# Reshaping a minibinder for an organic hydroperoxide resistance regulator

The starting design, a 70-residue minibinder, laid two helices against an organic hydroperoxide resistance transcriptional regulator from Bacteroidota. Every complex described here was modelled, and every outcome was predicted rather than measured.

Target sequence: MKDTLELDNQFCFPIYALSKKIINMYRLYLDPLDITYPQYLVLMVLWKEQQQTVGQLGEKLFLDSGTLTPLLKRMEQKEMVVRSRNIEDERIVVISLTCNLP

Starting design: DEDPEELLKILEWVLRTFIRQLFRAGEISEERKRELEKEIEEIARIMVPIIVIPIKNPPDPIEELRGRHQ

Here is the predicted structure of the unmutated complex.
């Protein structure tokens, strides 16, 4: 109880709670599409800007590569995105929306 | 359907905590803190639809892609 009160007194915890509540509210609309909130954010960025590197996505979404790489792998497995390598420089991985969604 | 009411309570909590921290940090006076606290409910009430309307009307990325093929 007292430890919970100390968390309640920190500004970060109410912000965390607000974020969790908002993401939960998205579930009503995203669950029928089988999309998580982070996946939805990636789709929104790619919708506006057709192609992005992993670094560009990380900057726009405030996510590091350790979070993004598994997220994008799952999205590729669901055929939501395509990961491709630049033919002239295979170190450049470009993420784009798939043309044939399931 | 109590999701908007729960959101309102969390927003009031965020605003109240922010105001309290500003006062503890010496950034606002006690009088300014009390003035802001009187406005919490109205500010939170205004914020609810600003947050909720975009959630209820998200673009559908899959449907948008299908529309590009038509």
């Amino acid at each position: 109880m007292k430890d919970t009160l100390e968390l309640d007194n920190q500004f970060c915890f109410p912000i965390y709670a607000l974020s969790k509540k908002i993401i939960n509210m998205y579930r009503l609309y995203l669950d029928p599409l089988d999309i998580t909130y982070p996946q939805y954010l990636v789709l929104m960025v790619l919708w506006k800007e057709q192609q992005q590197t992993v670094g560009q996505l990380g900057e726009k979404l405030f996510l590091d590569s350790g979070t993004l790489t598994p997220l994008l792998k799952r999205m590729e497995q669901k055929e939501m995105v395509v990961r491709s390598r630049n033919i002239e420089d295979e170190r450049i991985v470009v993420i784009s929306l798939t043309c044939n969604l399931p | 359907d109590e999701d908007p009411e729960e959101l309102l309570k969390i927003l009031e909590w965020v605003l109240r905590t922010f105001i309290r921290q500003l006062f503890r940090a010496g950034e606002i006076s006690e009088e300014r803190k009390r003035e802001l606290e009187k406005e919490i409910e109205e500010i939170a009430r205004i914020m609810v639809p600003i947050i909720v309307i975009p959630i209820k009307n998200p673009p559908d990325p899959i449907e948008e892609l299908r529309g590009r093929h038509q």

The binder's first helix covered the target's Phe11, Pro14 and Leu18, with its Asp3 and Glu6 forming salt bridges to target Lys21. Its second helix ran from the target's Ile22, past Met25, Tyr26 and Tyr29, to Met44 and Trp47.

## Proline 59 to methionine

Grafting this substitution onto the starting design improved its predicted grip. Proline had rested on target Met44; the longer, flexible methionine reached target Leu33, plausibly a good hydrophobic match. Binder Pro58 also gained a backbone hydrogen bond to target Tyr40. This became the working design.

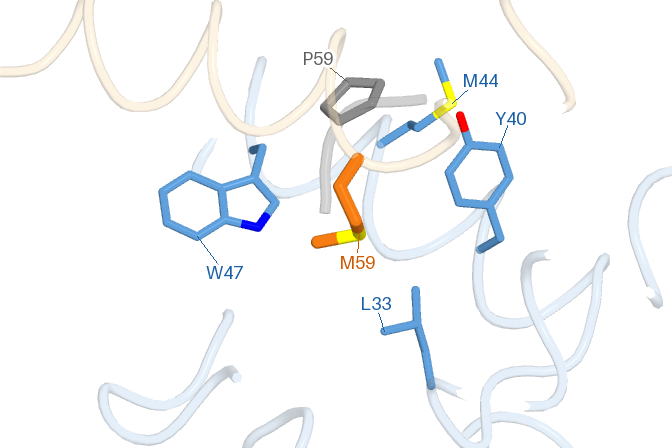
Proline 59 to methionine near target Leu33, Tyr40, Met44 and Trp47, with the old side chain gray, the new orange and target residues blue. Throughout, dashed lines are the polar contacts of just the one model drawn; the text goes by what most predictions agree on, which may be fewer bonds.

## Tryptophan 13 to phenylalanine, arginine 24 to leucine, isoleucine 51 to threonine, arginine 66 to glutamine

The computed verdict was a large loss, with no reliable placement for the binder. The original residues had touched, respectively, the target's Phe13 and Pro14, Asp3, Ile22 and Trp47. Removing the Asp3 salt bridge or putting polar threonine against Ile22 may have contributed.

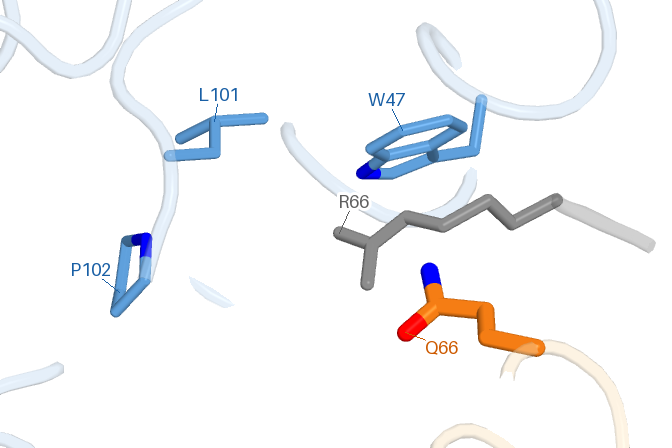
Arginine 66 to glutamine, laid onto the earlier pose, near target Trp47, Leu101 and Pro102.

## Isoleucine 62 to alanine, leucine 65 to alanine

Against the working design, this pair sharply lowered predicted affinity. Binder Ile62 had covered the target's Tyr40, Met44 and Trp47, while alanine kept only Trp47. Binder position 65 went from packing against target Trp47 and Lys48 to grazing Trp47. Shortening both probably left this patch underfilled.

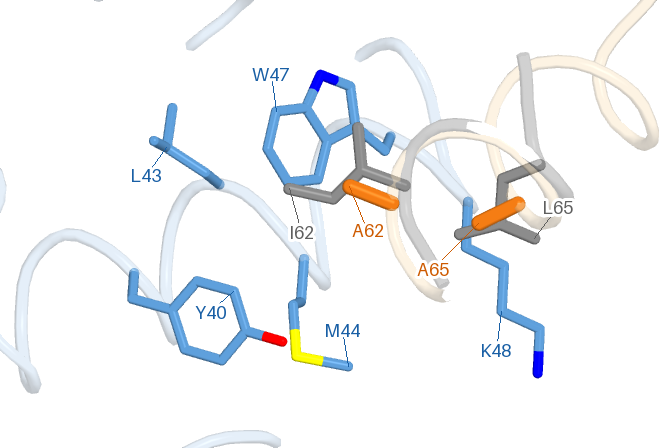
Isoleucine 62 and leucine 65 to alanine near target Tyr40, Leu43, Met44, Trp47 and Lys48.

## Arginine 24 to valine, leucine 65 to glutamine

Adding these loosened the modelled grip. Valine could not replace the salt bridge to target Asp3, and polar glutamine only brushed target Trp47 and Lys48, where leucine had packed. Either could explain the decline.

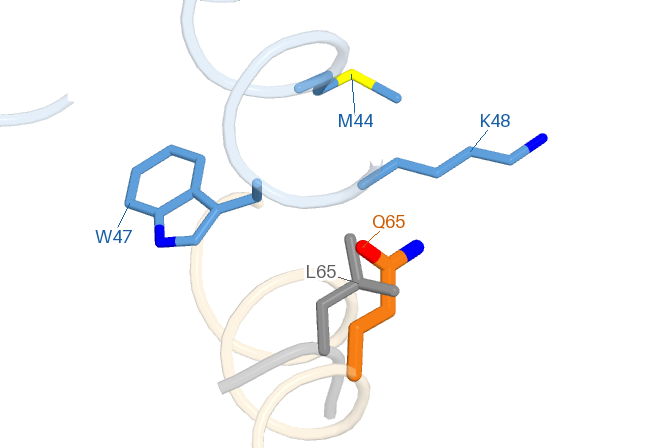
Leucine 65 to glutamine near target Met44, Trp47 and Lys48.

## Lysine 56 to arginine, proline 58 to alanine, arginine 66 to leucine, histidine 69 to isoleucine

The predicted verdict was roughly neutral, and the working design stayed. Binder Arg56 kept target Tyr29, while Ala58 retained only the packing on target Tyr40. Binder Leu66 traded target Trp47 for Leu33, and binder Ile69 exchanged hydrogen bonds for packing on target Met80. Gains and losses may have cancelled.

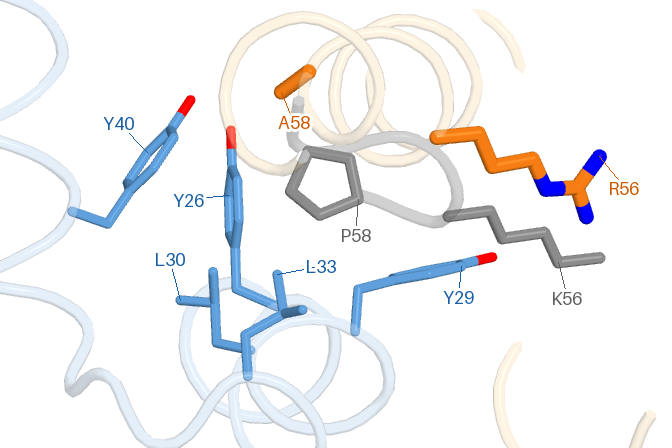
Proline 58 to alanine and lysine 56 to arginine near target Tyr26, Tyr29, Leu30, Leu33 and Tyr40.

## Glutamate 6 to phenylalanine, leucine 11 to glutamate, proline 54 to methionine, lysine 56 to alanine

Relative to the working design, predicted affinity fell steeply, and no dependable complex emerged. The set removed a salt bridge to target Lys21 and put a charge where leucine had met target Leu18, both plausible costs. Binder Pro54 had only grazed target Tyr26, and Lys56 had rested on target Tyr29.

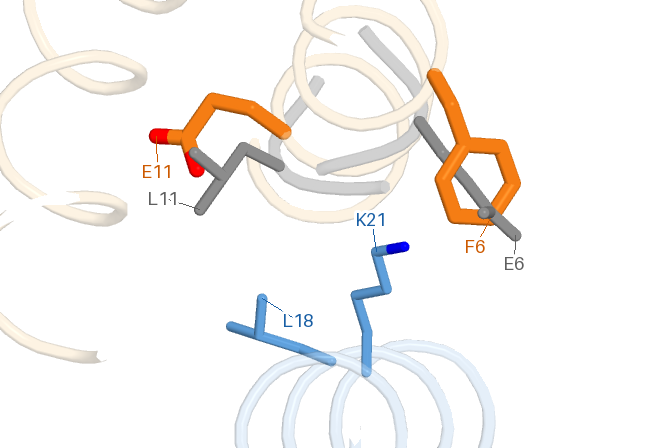
Leucine 11 to glutamate and glutamate 6 to phenylalanine, laid onto the earlier pose, near target Leu18 and Lys21.

## Leucine 7 to methionine, phenylalanine 18 to lysine

Introducing these greatly weakened the predicted hold, leaving the binder's position uncertain. Leucine had packed against target Met25, and phenylalanine against target Phe11. Replacing that aromatic partner with a charged one seemed the likelier culprit, though neither substitution was tested alone.

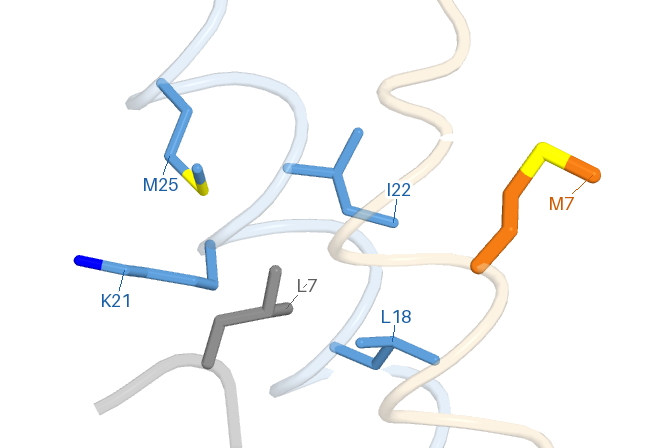
Leucine 7 to methionine, laid onto the earlier pose, near target Leu18, Lys21, Ile22 and Met25.

## Isoleucine 51 to valine, isoleucine 55 to leucine

The modelled verdict was a large loss, without a trustworthy binding arrangement. Binder Ile51 had met target Ile22, and Ile55 had sat among the target's Met25, Tyr26 and Tyr29. Both replacements were hydrophobic, suggesting that shape mattered here too.

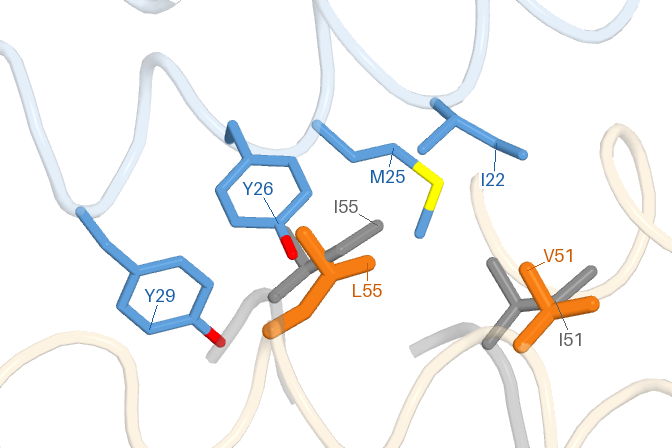
Isoleucine 55 to leucine and isoleucine 51 to valine near target Ile22, Met25, Tyr26 and Tyr29.

## Threonine 17 to serine, proline 58 to alanine

With the working design as baseline, this pair raised predicted affinity and was carried forward. Serine kept target Phe11 but lost Pro14. Alanine kept packing on target Tyr40 and reached Tyr26, giving up Tyr29, Leu30 and the backbone hydrogen bond. The contacts did not clearly explain the gain, and the same alanine had appeared in a neutral variant.

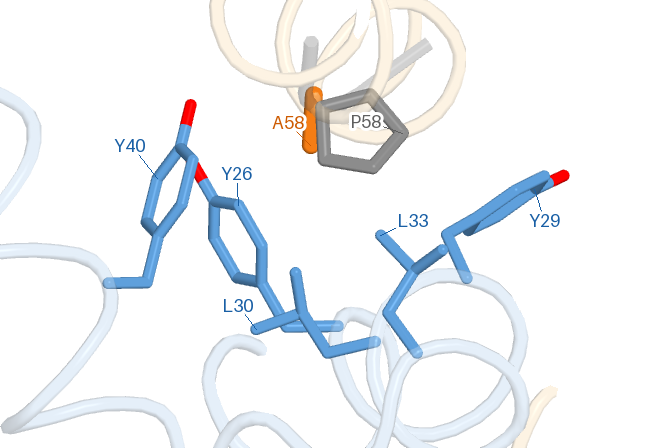
Proline 58 to alanine near target Tyr26, Tyr29, Leu30, Leu33 and Tyr40.

## Isoleucine 55 to aspartate

Grafting in aspartate severely loosened the predicted grip, and the binder had no convincing placement. Isoleucine had nestled against the target's Met25, Tyr26 and Tyr29, where a short, charged side chain would probably shed water without compensation.

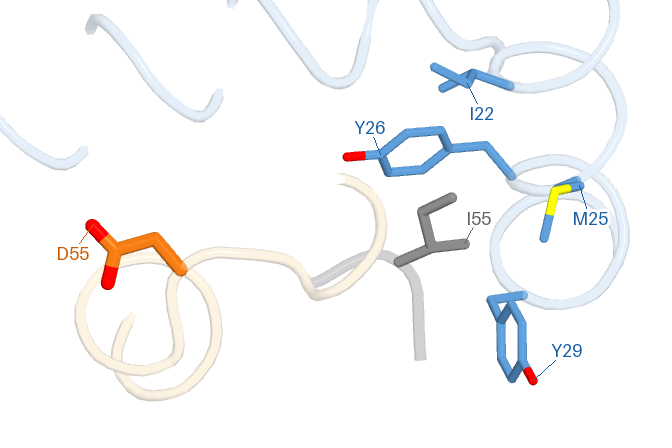
Isoleucine 55 to aspartate, laid onto the earlier pose, near target Ile22, Met25, Tyr26 and Tyr29.

## Lysine 56 to arginine

The computed verdict was about even, so lysine stayed. Both long, positive side chains lay against target Tyr29, which apparently accepted either.

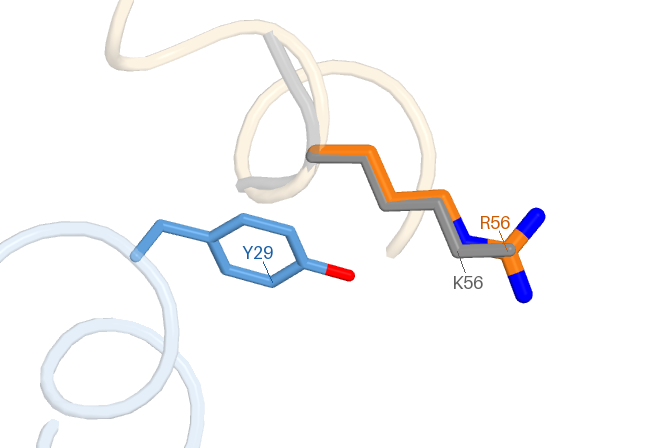
Lysine 56 to arginine beside target Tyr29.

## Proline 61 to asparagine, isoleucine 62 to alanine, glutamate 63 to leucine, arginine 66 to leucine

Compared with the working design, these raised predicted affinity, and all were kept. Asparagine left the target's Met44 and Trp47 to hydrogen-bond with Tyr40. Alanine kept target Tyr40 but surrendered Leu33, Ile35 and Leu43. Binder Leu63 reached target Leu33, where glutamate had made no lasting contact, and binder Leu66 moved from the target's C-terminal end to Leu43 and Met80. The leucines may have compensated for the smaller alanine.

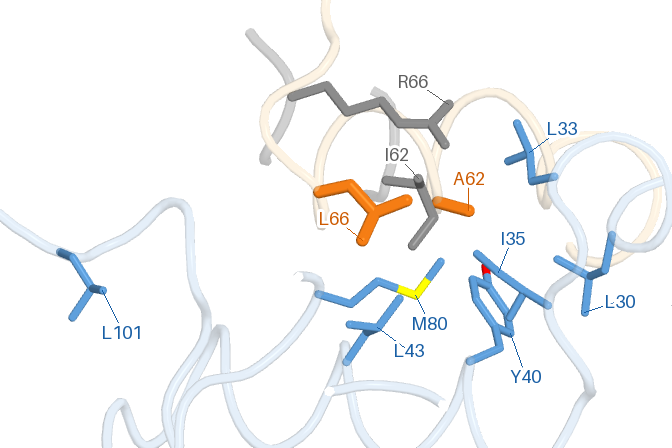
Isoleucine 62 to alanine and arginine 66 to leucine near target Leu30, Leu33, Ile35, Tyr40, Leu43, Met80 and Leu101.

## Alanine 58 to valine, methionine 59 to serine, leucine 65 to glycine, arginine 68 to leucine

Adding these greatly loosened the modelled grip. Valine added target Tyr29, and binder Leu68 newly reached target Leu43. However, serine lost target Pro32 and Leu33, and glycine abandoned the target's Tyr40, Leu43, Met44 and Trp47. Lost packing, and glycine's tendency to destabilize helices, probably outweighed the additions.

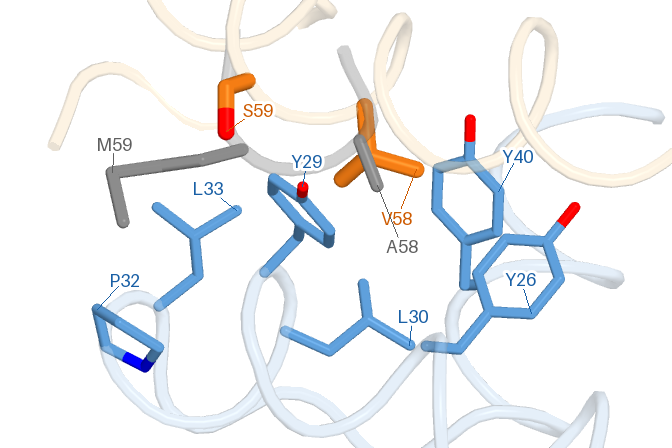
Alanine 58 to valine and methionine 59 to serine near target Tyr26, Tyr29, Leu30, Pro32, Leu33 and Tyr40.

## Tryptophan 13 to tyrosine, leucine 65 to alanine

The predicted verdict was a gain, and both were carried forward. Tyrosine kept the target's Phe13 and Pro14, lost Ala17 and added a hydrogen bond to Asp8. Alanine retained target Leu43 and Trp47 while releasing Tyr40 and Met44. It had earlier been part of a large loss, so the remodelled neighbors or the tyrosine may have made the difference.

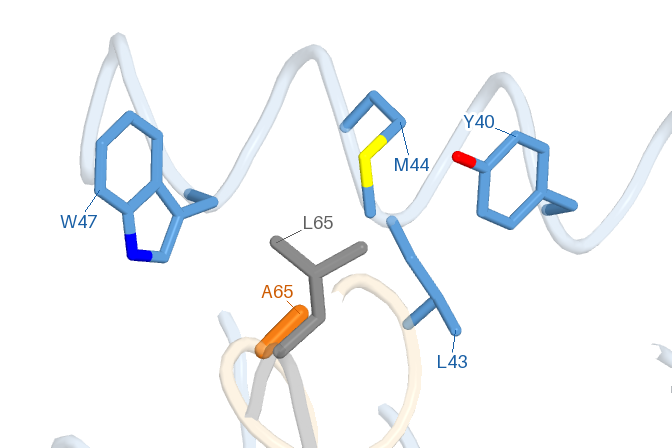
Leucine 65 to alanine near target Tyr40, Leu43, Met44 and Trp47.

## Isoleucine 55 to leucine

Measured against the working design in the model, leucine lowered predicted affinity. It kept target Met25 and Tyr26 but lost Tyr29. Since the two side chains are isomers, isoleucine's branching apparently fitted better.

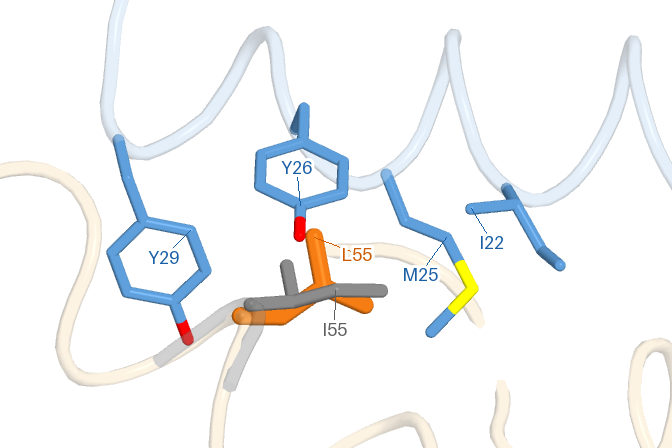
Isoleucine 55 to leucine near target Ile22, Met25, Tyr26 and Tyr29.

## Aspartate 3 to isoleucine, isoleucine 10 to methionine, isoleucine 55 to phenylalanine, alanine 62 to leucine

Grafting these on sharply weakened the predicted grip, leaving no credible pose. Binder Asp3 had formed a salt bridge with target Lys21, and binder Ile10 had covered the target's Ala17, Leu18 and Lys21. Larger side chains might also have crowded the target's Met25, Tyr26 and Tyr29 at binder position 55, or its Tyr40 at binder position 62.

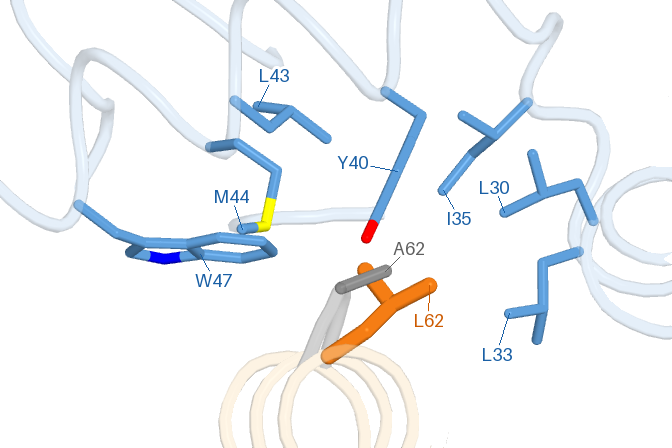
Alanine 62 to leucine, laid onto the earlier pose, near target Leu30, Leu33, Ile35, Tyr40, Leu43, Met44 and Trp47.

## The final design and what the target favors

The best design was the variant that introduced Tyr13 and Ala65. It also carried Ser17, Ala58, Met59, Asn61, Ala62, Leu63 and Leu66, and was predicted to bind far better than the start, with a confidently modelled interface.

Final design: DEDPEELLKILEYVLRSFIRQLFRAGEISEERKRELEKEIEEIARIMVPIIVIPIKNAMDNALEALGRHQ

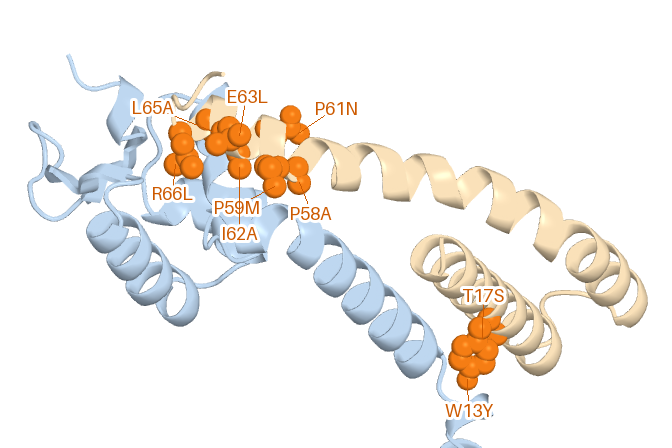
The final complex, with the target pale blue, the binder pale orange and side chains differing from the start as orange spheres.

On the binder's first helix, the predictions favored hydrophobic residues at 7, 10, 11, 14 and 18, covering the target from Phe11 to Met25. Polar partners flanked them: binder Asp3 and Glu6 for target Lys21, binder Tyr13 for target Asp8, and binder Arg24 for target Asp3.

On the second helix, they favored isoleucine at 51 and especially 55, lysine or arginine at 56, and methionine at 59. Alanines at 58, 62 and 65 worked in combination with Asn61, which hydrogen-bonded to target Tyr40, and with leucines at 63 and 66, which covered the target's Leu33, Leu43 and Met80.

The predictions argued against replacing binder Ile55 and, less directly because those substitutions came in groups, against charges in the hydrophobic face, broken salt bridges, and shrinking binder positions 62 and 65 together without supporting contacts nearby.